Biochemist: What surface of the target, a peroxidase from a Candidatus Omnitrophica bacterium, does this 64-residue minibinder cover?

The target: MAWIKMVEESEATGHIKATYEAMQRQMGFVPNVTKAFSLWPEVFDLQNRLYETVMLAKTELPNPIKEMIALVTSKANSCNYCVTHHGEFLVRYGIGRNVVRRLESDFHKAQVDEKTRQLLDYVSKVTHNAYKVTDEEVAALREVGWTDRQILEATVVAAQFNFINRIVDALGVELEPAAAAQAAPQ

The starting binder: MSEIDDMVDLFFNDLKEFEEKYSSEIVASLIRVAAFNGDPKKVAKKFLKRYEEDGGKIVFFFFY

Here is the predicted structure of the unmutated complex.
């Protein structure tokens, strides 16, 4: 559910219907964040293609690194929907739950290597104050071994999650029931 | 034991070997499909069957 109307499976036509049918077949449901774009079919399609290209395709950043960027960005924006999903994805990649909780609360102290921590510092700054990033900060990422392509990828992942976090929260997109059950209040 | 059953077992028991043998894209999709499911092996098996039926193509997934 969300605070605006979404095209539901029973109402879907054209490309939206085809996408919903494929997701239903392979996943057993259509995610609420997918439905959130459904009143704007062109943006729905472009966002799905962008997500696939950035987060699913093989690129120069390892997928666990992309998920850490997604998690840290989403926590900085207080997006519970995205924190819940990307936290669990990291656990499924083999990152311990205590490490995931530390990435959320104070990633500087998480059990990640220095190369990764510096990338997370950078994307946190991109999220909070992108205009304050300096040439020297970007050069420091190269010094610890990130290539220019990897720095671009990290920046794009962070920017994409800033885009997603704002849409999900502003439109009141709810957790799916299974995700909500795991995220029960503490 | 089927070829799909072997793939499921490899994914859950040795993710690095699975990724080397198949792809990072399949791993990213399986991670999403299996998340929050009470029977993650069953849903992974369903996904891999559909993946093979679709000619080894990943259908869009959109989880955040």
């Amino acid at each position: 559910m969300a605070w605006i109307k979404m095209v539901e499976e029973s109402e879907a036509t054209g490309h939206i219907k085809a996408t919903y049918e494929a997701m239903q077949r392979q996943m057993g449901f259509v995610p609420n964040v997918t439905k959130a774009f459904s009143l704007w079919p062109e943006v729905f399609d472009l966002q799905n293609r962008l997500y696939e290209t950035v987060m699913l395709a093989k690129t120069e950043l390892p997928n666990p690194i992309k998920e850490m960027i997604a998690l840290v960005t989403s926590k900085a924006n207080s997006c519970n929907y995205c924190v819940t999903h990307h936290g669990e994805f990291l656990v499924r990649y083999g990152i311990g739950r205590n490490v995931v909780r530390r990435l959320e609360s104070d990633f500087h102290k998480a059990q990640v290597d220095e190369k990764t921590r510096q990338l997370l510092d950078y994307v946190s700054k991109v999220t909070h104050n992108a205009y304050k990033v300096t040439d020297e900060e970007v050069a420091a990422l190269r010094e610890v071994g990130w290539t220019d392509r990897q720095i671009l990828e990290a920046t794009v992942v962070a920017a994409q999650f800033n885009f997603i976090n704002r849409i999900v929260d502003a439109l009141g997109v709810e957790l799916e029931p299974a995700a909500a059950a795991q995220a029960a209040p503490q | 034991m089927s070829e799909i059953d072997d793939m499921v077992d490899l994914f859950f028991n040795d993710l690095k070997e699975f990724e080397e043998k198949y792809s990072s894209e399949i791993v990213a999709s399986l991670i999403r499909v299996a998340a929050f499911n009470g029977d993650p092996k069953k849903v992974a098996k369903k996904f891999l069957k559909r993946y093979e039926e679709d000619g080894g193509k990943i259908v869009f997934f959109f989880f955040y």

Structural biologist: A mostly helical surface, where the target's M27, Y51, L56, F89 and Y93 offer nonpolar packing alongside the charged R25, E52, E67 and R92. The binder meets it mainly with its third and fourth helices and an aromatic tail. Every structure here, and every gain, loss or lack of change in binding, is computed rather than measured. Each trial is compared with the baseline, the best design so far.

Biochemist: What happens with the binder replacements S24→A, I31→V and F62→Y?

Structural biologist: That variant is predicted to bind more weakly. In helix 3, the smaller A24 still touches the target's K58, and V31 its F89, R92 and Y93. In the tail, Y62 turns glancing contacts into packing and hydrogen bonds, including one to target E52. These contacts don't explain the decline, and the starting design remains the baseline.

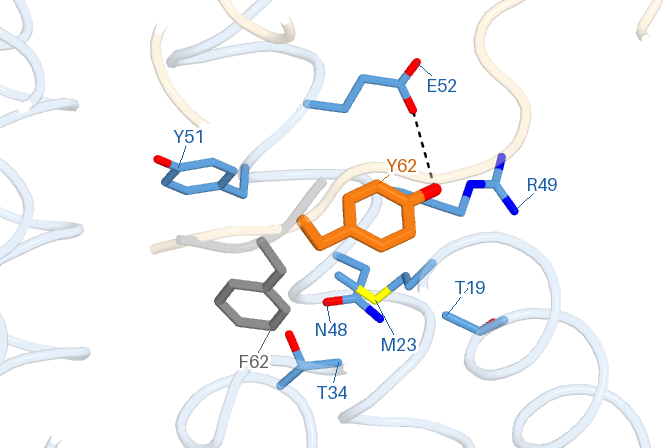
Binder F62→Y near target T19, N48 and E52, with the old side chain gray, the new one orange and target residues blue. In every panel, a dashed line is a polar contact in that particular model; the text goes by what most predictions agree on, which may be fewer bonds.

Biochemist: And A28→Y with Y64→R?

Structural biologist: It is predicted to bind much more weakly, with no reliable pose. In the baseline, A28 sits against target L56, while Y64 lies among the target's V33, Y51, F161 and I164. Tyrosine may crowd the first site, and arginine would bring charge into the largely nonpolar second.

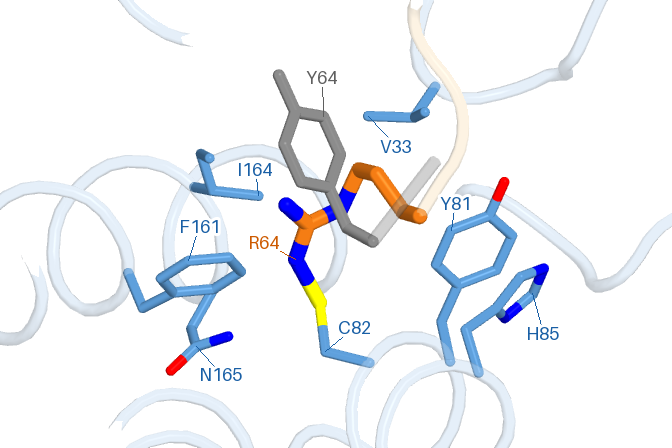
Binder Y64→R beside target V33, F161 and I164.

Biochemist: How about R32→K, V59→Y and Y64→W?

Structural biologist: Much weaker binding is predicted, and the binder's placement is uncertain. R32, in helix 3, normally forms a salt bridge with target E67 and a hydrogen bond with target Y51, which lysine may struggle to do at once. Both tail replacements also add bulk, with position 59 lying against the target's A22 and Q26.

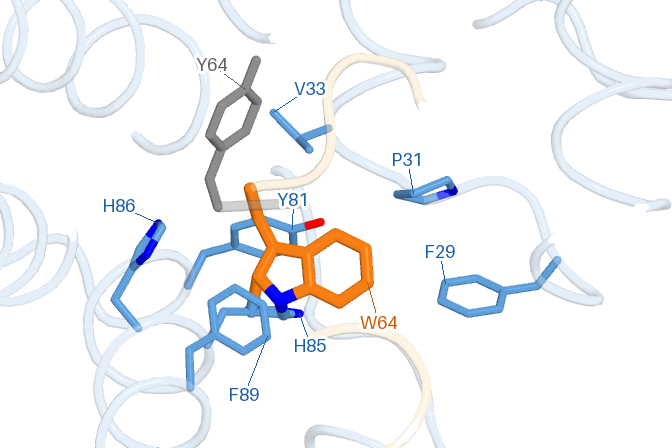
Binder Y64→W near target V33, H85 and H86.

Biochemist: What do E25→H and A35→V do?

Structural biologist: The design is predicted to bind more weakly. H25 loses glutamate's hydrogen bond to the backbone of target K58 and rests on the target's E52 and L56. Further along helix 3, V35 adds contacts with target E88 and R92, but binder F63 loses its backbone hydrogen bond to target Y51. The losses may outweigh the extra packing.

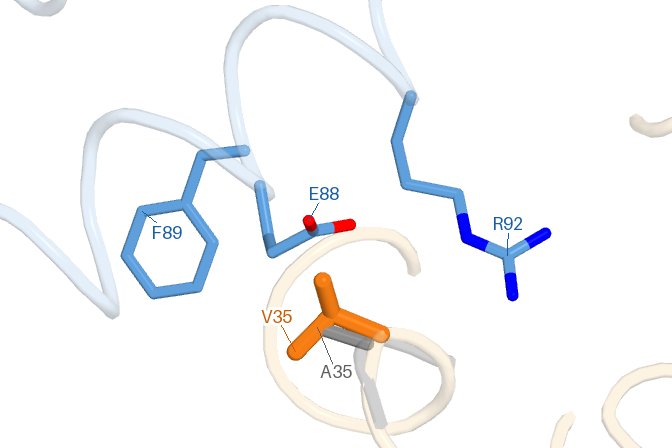
Binder A35→V with target E88, F89 and R92.

Biochemist: What about E25→R, I31→G and A35→G?

Structural biologist: This one is predicted to bind much more weakly and cannot be placed with confidence. The glycines remove side chains that lie against target F89 and probably destabilize helix 3. The new arginine could also repel target K58.

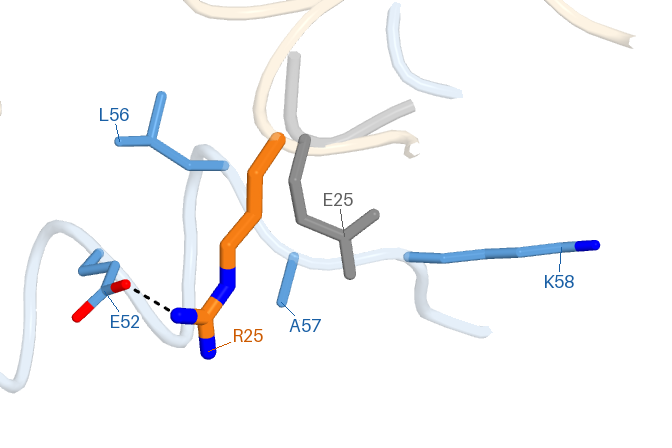
Binder E25→R near target L56, A57 and K58.

Biochemist: And E25→R with V27→Y and F36→L?

Structural biologist: Again the prediction is much weaker binding, without a dependable pose. In the baseline, V27 touches target Y93, and F36, just past helix 3, spreads across the target's T84, H85, E88, A178, A179 and Q182. Leucine may cover that patch poorly, though any of the replacements could be responsible.

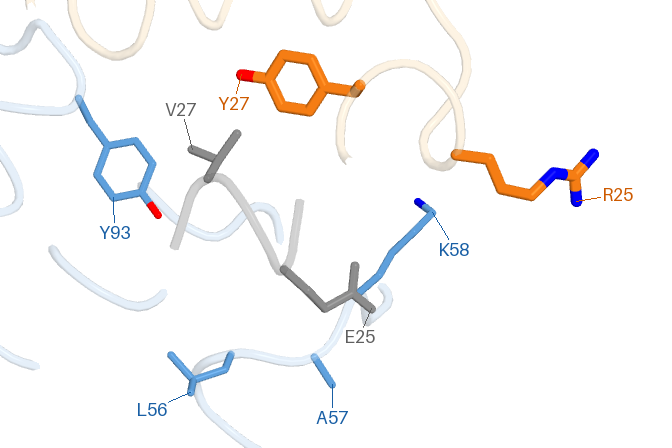
Binder E25→R and V27→Y, overlaid on the baseline pose, near target K58 and Y93.

Biochemist: How does the trial of A34→T, D54→N and F61→V turn out?

Structural biologist: It is predicted to bind more weakly. Binder T34 adds a hydrogen bond to target R92. However, N54 in helix 4 loses aspartate's salt bridge to target R25 and hydrogen bond to target Q26, while V61 keeps the target's M27 but lets go of its Q26 and L56. Either loss might contribute.

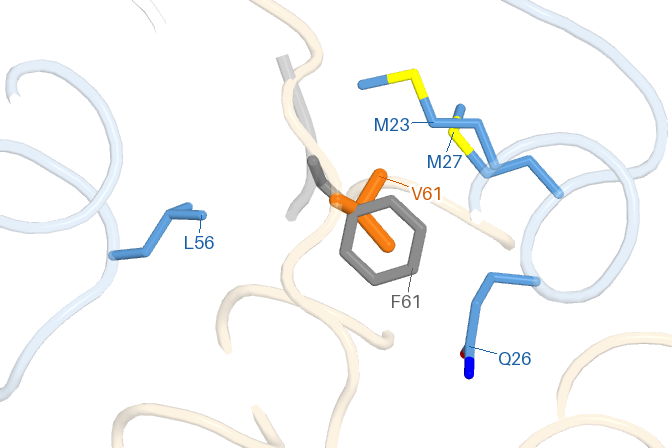
Binder F61→V beside target Q26, M27 and L56.

Biochemist: What follows from F36→R, F63→W and Y64→I?

Structural biologist: The variant is predicted to bind much more weakly, and no trustworthy arrangement emerges. Well-packed aromatics all change together here. F63 fits among the target's M27, P31, H85 and F89, where tryptophan may be too large, and the other positions lose their rings.

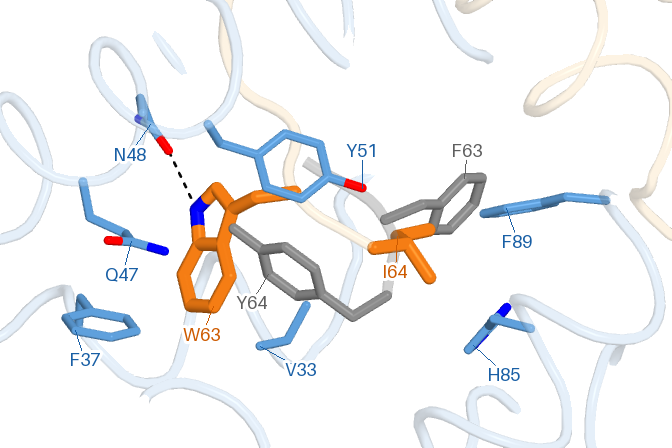
Binder F63→W and Y64→I near target V33, Y51, H85 and F89.

Biochemist: And F12→M, D54→P and F60→S?

Structural biologist: Predicted binding is much weaker, with the pose unresolved. F12, in helix 1, has no steady target contact, and F60 only grazes target M23 and N48. The damage may lie partly in the binder's fold, since proline can disrupt helix 4 as well as remove the salt bridge.

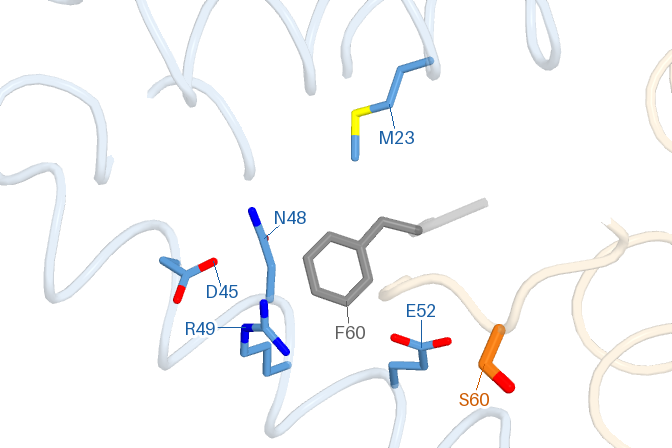
Binder F60→S, overlaid on the baseline pose, near target M23, N48 and E52.

Biochemist: What about R32→V with D54→S?

Structural biologist: That pair is predicted to bind much more weakly, also without a credible pose. Neither new residue can keep the salt bridges to target E67 and R25, and valine is probably too short to match arginine's packing against target L56 and F89.

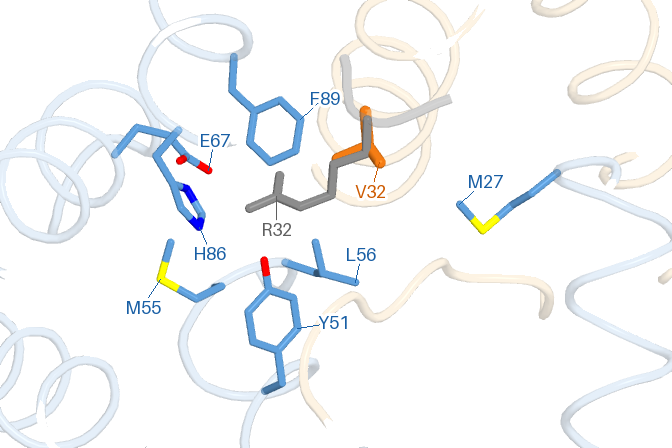
Binder R32→V, overlaid on the baseline pose, near target Y51, L56, E67 and F89.

Biochemist: How do A34→T, N37→A and F61→V fare?

Structural biologist: This design is predicted to bind more tightly, and all three replacements enter the baseline. Binder T34 again adds a side-chain hydrogen bond to target R92. Loop residue 37 gives up a faint contact with that arginine, and V61 only brushes target Q26 and L56. The earlier, related trial had D54→N instead of N37→A, so keeping aspartate, gaining alanine, or both may explain the reversal.

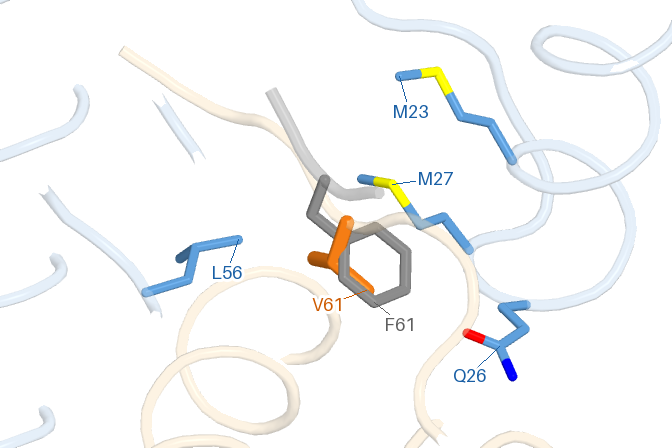
Binder F61→V with target M23, Q26, M27 and L56.

Biochemist: From there, what about E25→V, R32→L and Y64→M?

Structural biologist: It is predicted to bind more weakly, so the baseline stands. V25 shifts to target L56, losing the hydrogen bond to target K58. L32 retains the target's F89 but cannot make the polar links to its E67 and Y51. Position 64 is loosely engaged both in this baseline and as methionine, which points tentatively to the helix 3 losses.

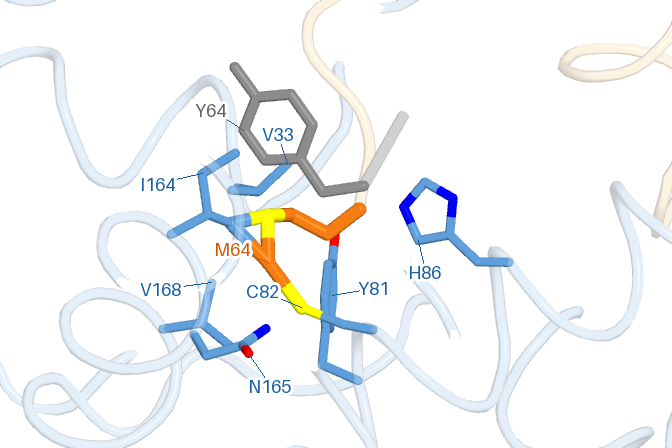
Binder Y64→M near target V33, H86 and I164.

Biochemist: And L15→I with F62→Y?

Structural biologist: The result is predicted to bind more tightly, and both are carried forward. I15, in helix 2, touches target Y93 as leucine does. Y62 keeps the ring's contacts with the target's M23, N48 and E52, adds its T19 and L56, and hydrogen-bonds to E52 and, through the binder backbone, to target T34. Tyrosine seems suited to this partly polar patch, but it is never tested alone, and it also appears in the unfavorable first trial.

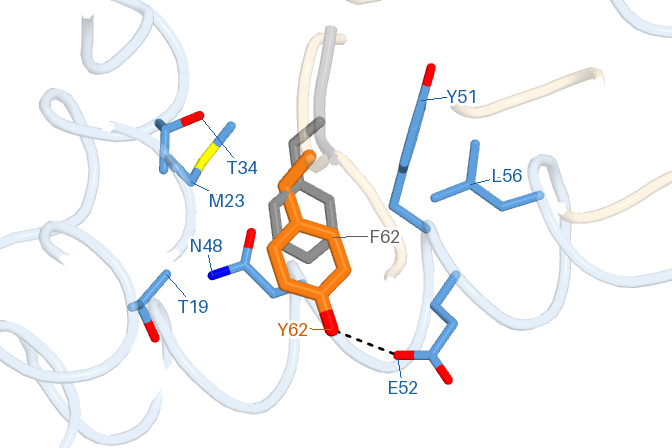
Binder F62→Y among target T19, M23, T34, N48, E52 and L56.

Biochemist: What comes of E25→L, V43→R and D54→N?

Structural biologist: That variant is predicted to bind much more weakly and is dropped. L25 trades the target's A57 and K58, hydrogen bond included, for its L56. R43, in helix 4, gains a hydrogen bond to the backbone of target M27, but binder A35 loses one to target R92. Position 54 has no steady contact before or after, so the contacts only partly explain so large a fall.

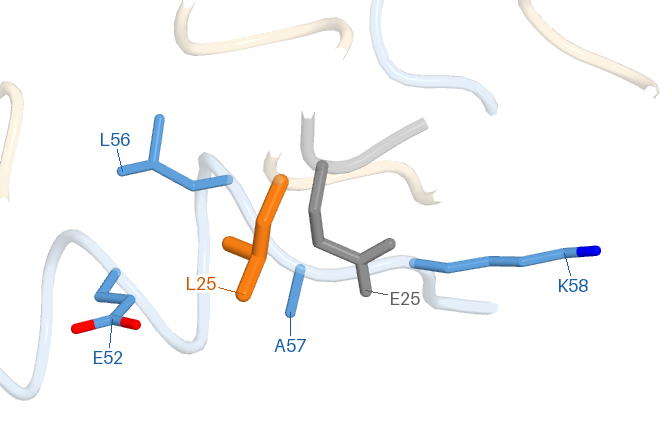
Binder E25→L beside target L56, A57 and K58.

Biochemist: And I31→V, F60→S and Y64→F?

Structural biologist: It is predicted to bind more weakly, and none is kept. V31 retains isoleucine's partners, but S60 loses the packing that F60 now makes against target E52 and L56. Without the hydroxyl, F64 sits differently and loses the hydrogen bonds to target N48. Both tail changes plausibly cost something.

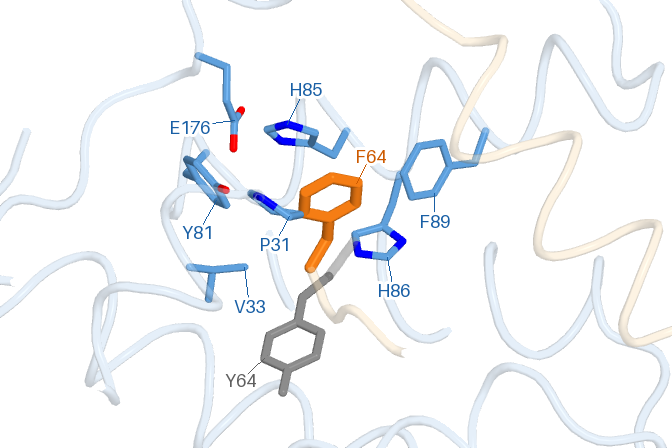
Binder Y64→F near target V33, Y81, H85 and F89.

Biochemist: Which design is best overall?

Structural biologist: The one carrying L15→I, A34→T, N37→A, F61→V and F62→Y, which is predicted to bind much more tightly than the start.

Its sequence: MSEIDDMVDLFFNDIKEFEEKYSSEIVASLIRVTAFAGDPKKVAKKFLKRYEEDGGKIVFVYFY

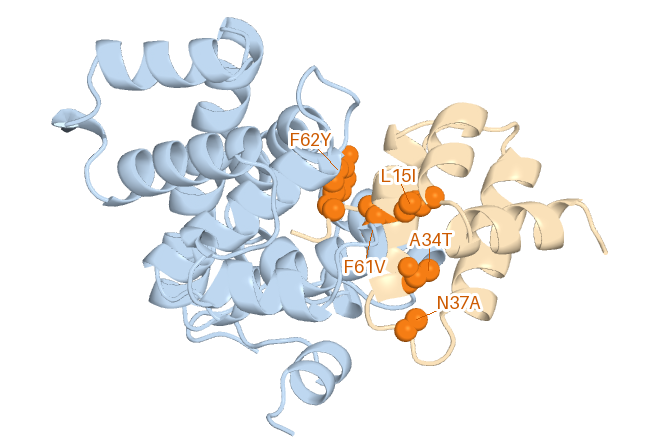
The final complex, with the target pale blue, the binder pale orange and side chains that differ from the start as orange spheres.

Biochemist: So what does this target want from a binder?

Structural biologist: The predictions favor a helix 3 that lays nonpolar V27, A28, I31 and A35 against the target's L56, F89 and Y93. Polar side chains secure it: E25 to the backbone of target K58, R32 to target E67 and Y51, and T34 to target R92. They also favor phenylalanines at binder positions 36, 60 and 63 for packing, and tyrosines at 62 and 64, which pack while hydrogen-bonding to target E52 and N48.

They disfavor glycine or proline in the contacting helices, stripping those aromatic rings, and replacing binder E25, R32, D54 or Y64. Because the replacements always come in groups, each preference at a single position remains an inference.